User: The target is a 2'-5' RNA ligase from Micromonosporaceae, and the site mixes nonpolar side chains, exposed backbone and clustered arginines. How can a nanobody cover the greasy parts while satisfying the polar groups beside them?

Target sequence: MRTVELVCDPALEATVRAAWDRLAAVGLPSLARNIHPTNRPHLTLAAVDAFPPGAQARLAALCAAALPLPTHLDRITVLDGSAPLVWLVRPTPALTALHAGVWAVLSAAEGRRPWHEPGRWIPHLSLALRFRDADRRRARAVAGAARPTGAFVGARSYDGETRTVTALGG

Starting nanobody: QVQLQESGGGLVQPGGSLRLSCAASGFTDDVLQLSWVRQAPGEGREWVSSIIYSTGVTYYADSVKGRFTIARDNVKNTLYLLMDSLKSDDTAVYYCARFDSEDGKWSWGQGTQVTVSS

Computed backbone of the complex, before any changes:
């Protein structure tokens, strides 16, 4: 699996990591327990099985033109389906335009994940990967009720088979 | 508590127009996104169009782009889908849906039938 991901400015990243830490401190599921060097707060724009030829260069150019992106986090909640605990990201015209562009560059990609389709995509930063909905309000009380602001300042591609990241742009 | 009610469907000839409405019992600060989804006979649900509640930014599936327009009226708490240049492939039950940040879930209406037939 290959992803296209945005990463936060240092202050926003520290805020999200602190929320990870607060969840772990009370025994709730948390991404703080993932010690892999590639693990950091991020917004996934798309996921595919493999990039088509030339896609990485086009994605890098697209992200470089759009970043930095101001962002405003919304409420913490548990998403339906696979049940991740997430910090929702408020969409902006610039973020939605970037996301639609990434989706279009990947139109020929094999295994393009349907939940990233424009109009189905709910932008978010993950806090935990499998989380009980019954604990949603407790997680919100523990991890934070704030709706912080910041910016996305970088883009990367994560390769799930090799567990490596490649910068997109610069 | 939150109820979504679609209306405005009907029988129309190819090339015709319809306006669908979706009345809601209230749009709150928890609403992030509003959508239209359709289901043709014997098929799964197909996403049609969305509007981002806070910004008014709209999205359309490729199959309807340029023919359909999503709009909302915050005073009346109503979501619209204006459908022009209708084709037989547009025949489906049309559902409106909303995504709420409080519970992280989509809520759905009961649907309204659109039939495009010569």
């Amino acid at each position: 699996m290959r992803t296209v991901e945005l990463v936060c400015d240092p202050a926003l990243e520290a805020t999200v990591r602190a929320a990870w830490d607060r969840l772990a401190a009370v025994g709730l599921p948390s991404l703080a327990r993932n010690i892999h060097p590639t693990n950091r707060p991020h917004l996934t724009l798309a996921a595919v099985d493999a990039f088509p030829p030339g896609a990485q260069a086009r994605l890098a150019a697209l992200c470089a033109a759009a970043l930095p992106l101001p962002t405003h986090l919304d409420r913490i909640t548990v998403l339906d389906g696979s049940a991740p605990l997430v910090w929702l990201v408020r969409p902006t015209p610039a973020l939605t335009a970037l996301h639609a562009g990434v989706w279009a560059v990947l139109s020929a990609a094999e295994g393009r994940r349907p939940w990233h389709e424009p109009g189905r995509w709910i932008p978010h930063l993950s806090l935990a990967l499998r989380f009980r909905d019954a604990d949603r309000r407790r997680a919100r009380a523990v991890a934070g009720a704030a709706r912080p602001t910041g910016a996305f300042v970088g883009a990367r591609s994560y390769d799930g088979e090799t567990r490596t990241v490649t910068a997109l742009g610069g | 508590q939150v109820q979504l009610q679609e209306s405005g469907g009907g029988l129309v000839q190819p090339g015709g127009s319809l306006r669908l409405s979706c009345a809601a019992s209230g749009f709150t600060d928890d609403v992030l996104q509003l959508s239209w989804v359709r289901q043709a006979p014997g098929e799964g649900r197909e996403w049609v169009s969305s509007i981002i509640y806070s910004t008014g930014v709209t999205y359309y599936a490729d199959s309807v782009k340029g023919r359909f327009t999503i709009a909302r009226d915050n005073v009346k708490n109503t979501l619209y889908l204006l459908m022009d240049s209708l084709k037989s492939d547009d025949t489906a039950v049309y559902y409106c849906a909303r995504f709420d940040s409080e519970d992280g879930k989509w809520s759905w209406g009961q649907g309204t039938q659109v039939t495009v037939s010569s």

Model: We can explore that through swaps in the binder, comparing each variant with the template, the best design so far. All structures and binding outcomes here are computed, not measured. Numbering runs sequentially along each chain, without an antibody scheme.

User: What does G104W do in CDR3?

Model: The backbone of G104 hydrogen-bonds to T77, on a target strand. With tryptophan there, predicted affinity is far lower. No reliable binding arrangement emerges, so crowding by the large ring is only a guess.

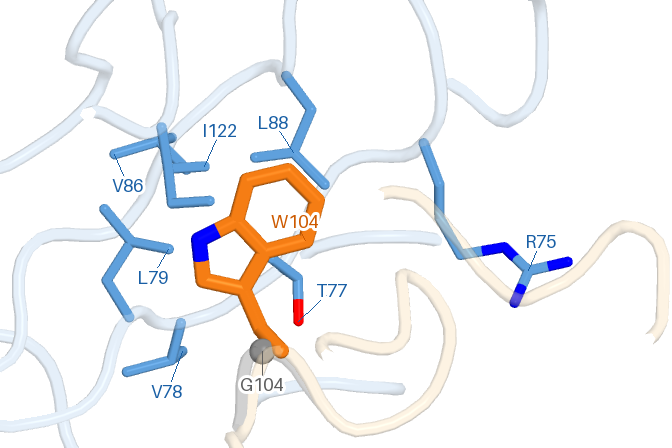
G104W laid onto the template's pose near target T77, V78 and L79, with the old side chain gray, the new one orange and target residues blue. Dashes in these pictures mark polar contacts in a single prediction; some don't hold up in repeat predictions, and the text doesn't count them.

User: And E102D, in the same loop?

Model: E102 forms salt bridges with target R75, R136, R137 and R140, plus backbone hydrogen bonds to T77, R136 and R140. The swap is predicted to be harmless, with no gain, so the template stays. Aspartate loses only the R136 salt bridge, suggesting that a shorter acid still serves this positive patch.

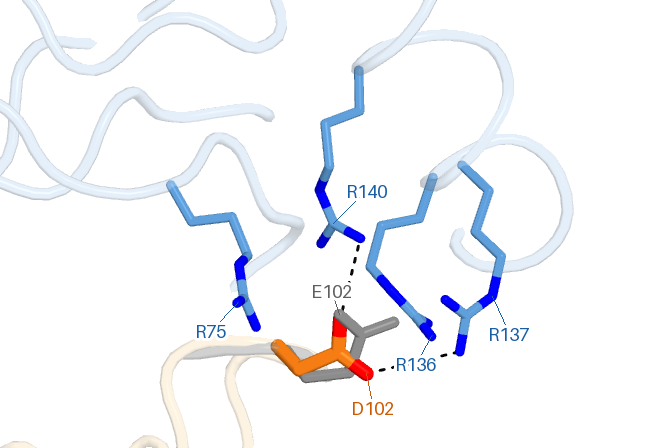
E102D with target R75, R136, R137 and R140.

User: What about G104A?

Model: This adds just a methyl group where glycine bonds to target T77. The variant is predicted to bind far more weakly. Alanine rests against T77 without that bond, while binder E102 loses backbone bonds to target T77 and R136, and binder F99 leaves target L88. The loop may need glycine's small size or unusual backbone angles.

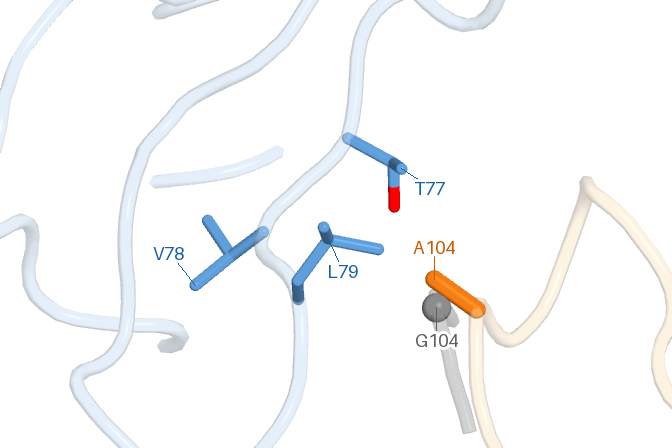
G104A beside target T77, V78 and L79.

User: How does F99Y fare?

Model: F99, in CDR3, lies against target L79, L88 and I122. Adding a hydroxyl is predicted to be very harmful. Tyrosine retains only I122, and binder E102 loses its backbone bond to target T77. A polar tip probably fits poorly among these hydrocarbon side chains.

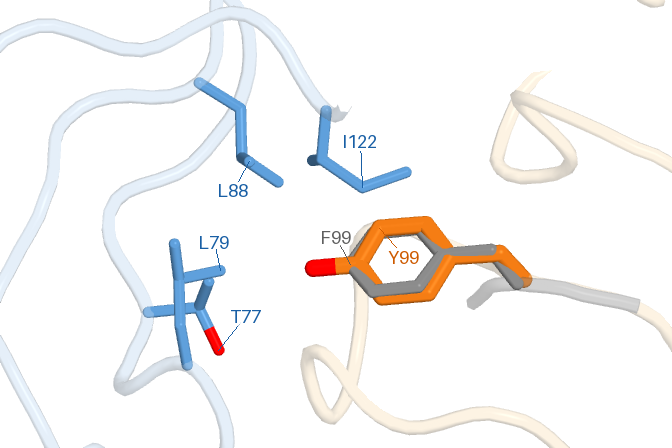
F99Y with target L79, L88 and I122.

User: What happens with G104M?

Model: A flexible side chain replaces the glycine bonded to target T77. Predicted affinity is much lower, and the binder cannot be placed with confidence. Side-chain flexibility apparently cannot substitute for glycine's compactness or backbone freedom.

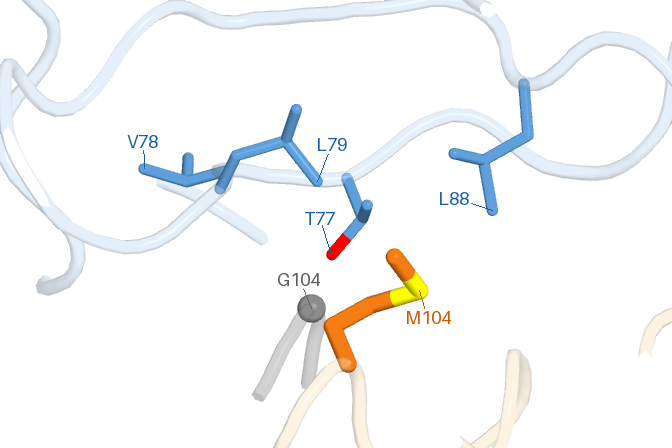
G104M near target T77, V78, L79 and L88.

User: And G104R together with K105R?

Model: G104 bonds to target T77, and its neighbour K105 pairs with target D133. This variant is predicted to bind much more weakly, with no dependable structure to inspect. The other glycine swaps suggest G104R could account for that, but the effect of K105R is not isolated.

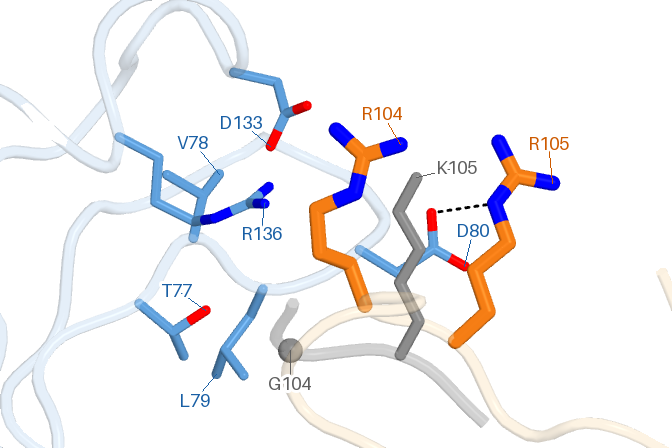
G104R and K105R near target T77, D80 and D133.

User: What does S101D change?

Model: S101, in CDR3, makes a backbone hydrogen bond to target T77. Aspartate is predicted to be harmful. The bond survives, D101 meets target L88, and binder Q33 gains packing against target G119, so the contacts don't explain the loss. Putting a charge beside leucine may cost favorable interactions with water.

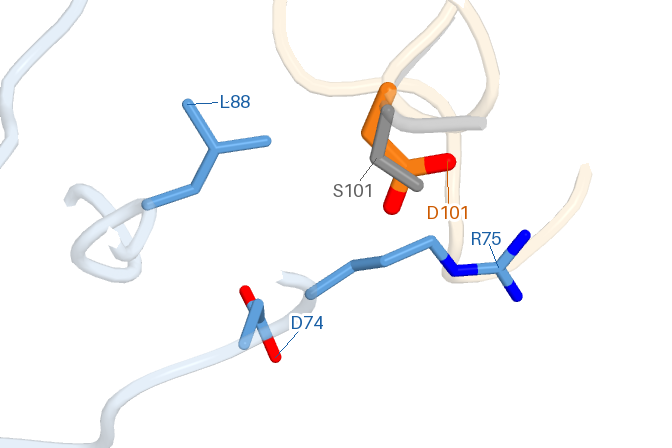
S101D with target D74, R75 and L88.

User: How about L32F, in CDR1?

Model: L32 touches target L88. The variant is predicted to bind more tightly and becomes the template. Phenylalanine keeps that contact and reaches target D74, P91 and I122, so its broader ring probably covers this largely nonpolar surface more fully.

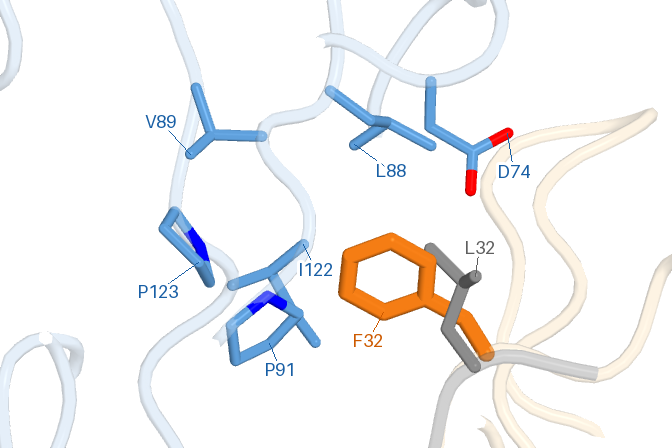
L32F with target D74, L88, P91 and I122.

User: What does G104I do on this template?

Model: It puts a branched side chain where glycine bonds to target T77. Predicted affinity is far lower. The binder shifts, and isoleucine only grazes target T77 and L79. Binder D30, F32 and S101 lose their respective contacts with target R75, I122 and T77, suggesting that a local misfit spreads across the interface.

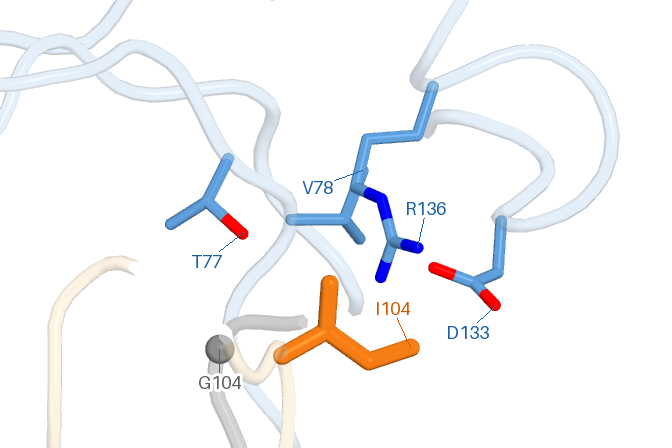
G104I near target T77, V78, D133 and R136.

User: What about combining I52E and S101F?

Model: I52, in CDR2, rests on target P91, while S101 bonds to target T77. Predicted affinity is about unchanged, and neither swap is kept. E52 retains P91 and hydrogen-bonds to target T96; F101 trades the backbone bond for packing against target D74, L88 and R90. Other contacts come and go, so gains and losses may cancel.

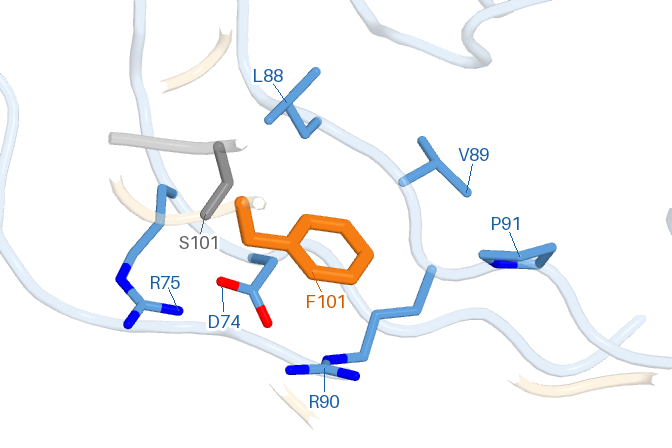
S101F with target D74, L88 and R90.

User: And I52W with S101T?

Model: Again, the old residues contact target P91 and T77, respectively. This pair is predicted to be helpful, and both enter the template. W52 lies against target P91 and P123 and hydrogen-bonds to T96. T101 keeps the backbone bond, touches target R75 and L88, and hydrogen-bonds to R75. Both side chains combine packing with polar bonding, which plausibly suits this mixed surface, but neither can be credited alone.

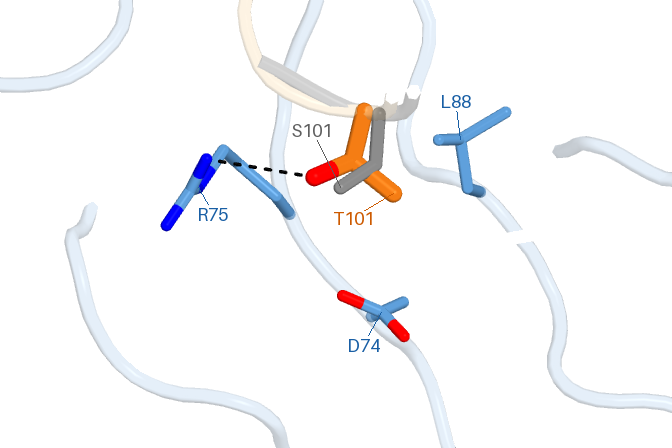
S101T with target D74, R75 and L88.

User: What follows from F99S?

Model: It removes the ring covering target L79, L88 and I122. The variant is predicted to bind far more weakly. In a shifted pose, serine touches target R120, and binder F32 loses target D74, L88 and V89. New bonds from binder Q33 to the target backbone apparently cannot repay the lost hydrophobic packing.

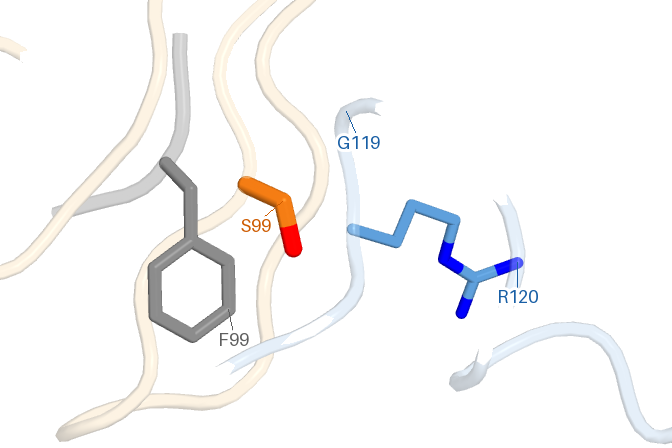
F99S near target G119 and R120, with the old binder laid onto the new pose.

User: How does T55V fare in CDR2?

Model: In this template, T55 hydrogen-bonds to the backbone of target P91. Predicted affinity is lower with valine. It merely brushes P91, and binder S54 loses contact with target R90. Valine resembles threonine in shape, so the missing hydroxyl is the likely cause.

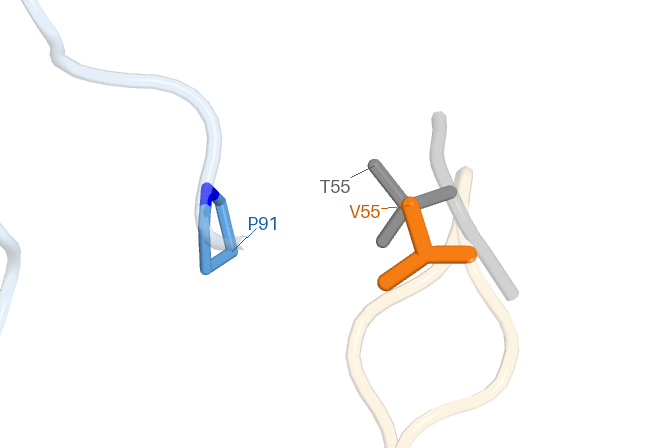
T55V beside target P91.

User: What about G104N?

Model: A polar amide replaces the glycine bonded to target T77. The swap is predicted to be very harmful. Asparagine hydrogen-bonds to target D133 and the V78 backbone, but the T77 bond disappears, and binder F32 and F99 lose some packing. The new bonds seem unable to offset a disturbed loop fit.

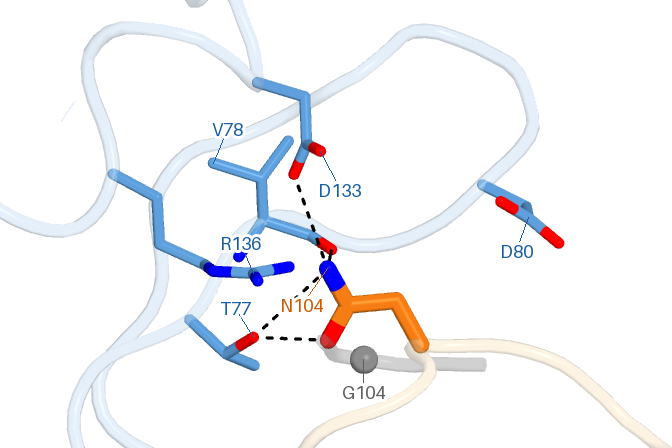
G104N with target T77, V78 and D133.

User: And G104I, now that the template carries W52 and T101?

Model: The template's glycine still bonds to target T77. Once more, isoleucine is predicted to be very harmful, this time leaving no trustworthy pose. Those other swaps do not appear to relax the demand for glycine.

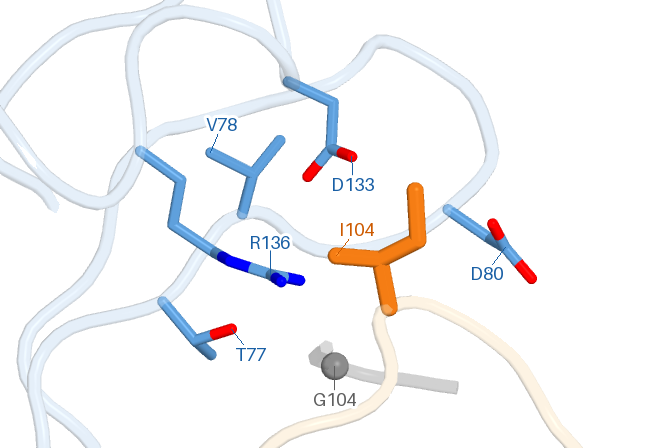
G104I near target T77, V78, D80 and D133.

User: What does Q33R do in CDR1?

Model: Q33 now makes only glancing contact with target G119 and I122. Predicted affinity is higher with arginine, which joins the template. R33 packs against both and hydrogen-bonds to the backbone of target P118 and W121. Its longer reach and hydrogen-bond donors probably suit this loop's carbonyl oxygens.

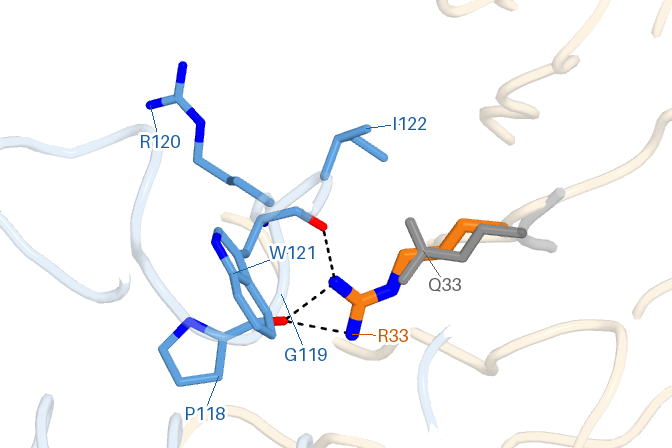
Q33R with target P118, G119, W121 and I122.

User: How about T101D?

Model: T101 hydrogen-bonds to target R75 and T77 and packs against R75 and L88. The variant is predicted to bind more weakly. Aspartate gains a salt bridge to R75 but loses L88, while binder R33 and S50 lose contacts with target I122 and G119, respectively. As with S101D, charge may be costly here, perhaps because target D74 is nearby.

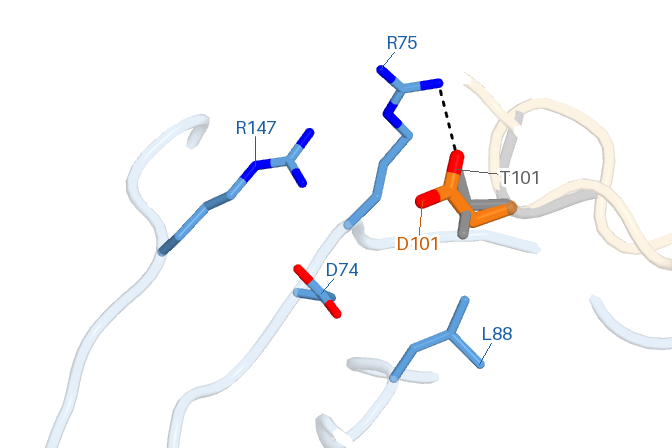
T101D with target D74, R75 and L88.

User: And D103W, in CDR3?

Model: D103 only skims target T77, V78, D133 and R136. The swap is predicted to be harmless but brings no advantage, so it is not kept. Tryptophan leans on R136, and binder G104 gains a backbone-to-backbone bond with target D80. This side chain probably lies at the interface's margin.

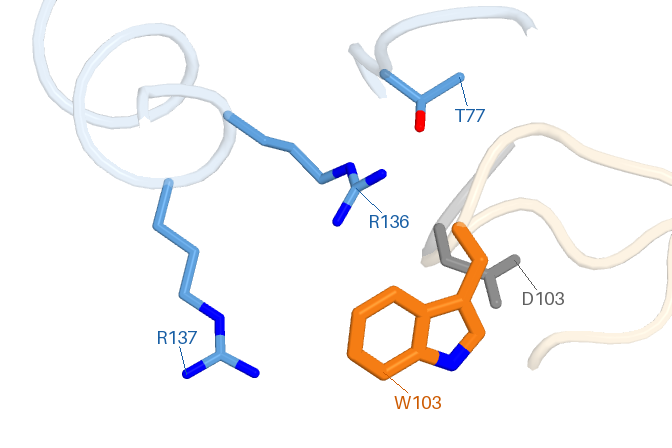
D103W near target T77, R136 and R137.

User: Which design comes out best overall?

Model: The one carrying L32F, Q33R, I52W and S101T. It is predicted to bind far more tightly than the starting nanobody, and its interface is modelled with confidence.

Final sequence: QVQLQESGGGLVQPGGSLRLSCAASGFTDDVFRLSWVRQAPGEGREWVSSIWYSTGVTYYADSVKGRFTIARDNVKNTLYLLMDSLKSDDTAVYYCARFDTEDGKWSWGQGTQVTVSS

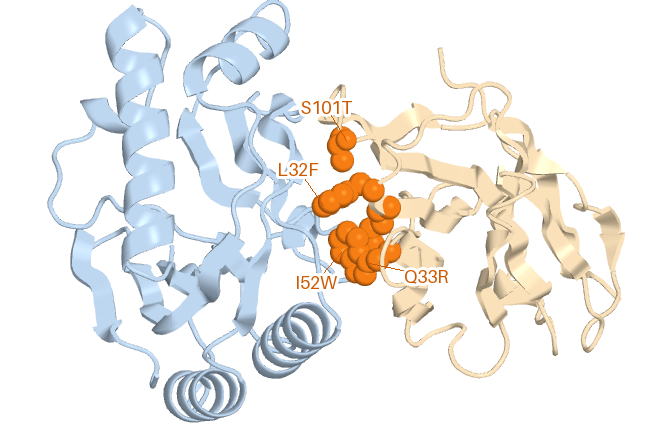
The whole final complex, with the target pale blue, the binder pale orange and side chains that differ from the start as orange spheres.

User: So what does this target want from a binder?

Model: The predictions favor phenylalanines at binder positions 32 and 99, together covering target L79, L88, P91 and I122, and arginine at 33 to reach the backbone of target P118 and W121. They also favor binder W52 and T101 as a pair, and a hydroxyl at 55. Either acid works at binder position 102, facing the target's arginine cluster, while 103 tolerates a large ring.

Above all, they favor keeping binder G104 against target T77, since every replacement tried gives much lower predicted affinity. They also argue against tyrosine or serine at binder position 99, valine at 55, and aspartate at 101, even when it offers a new salt bridge.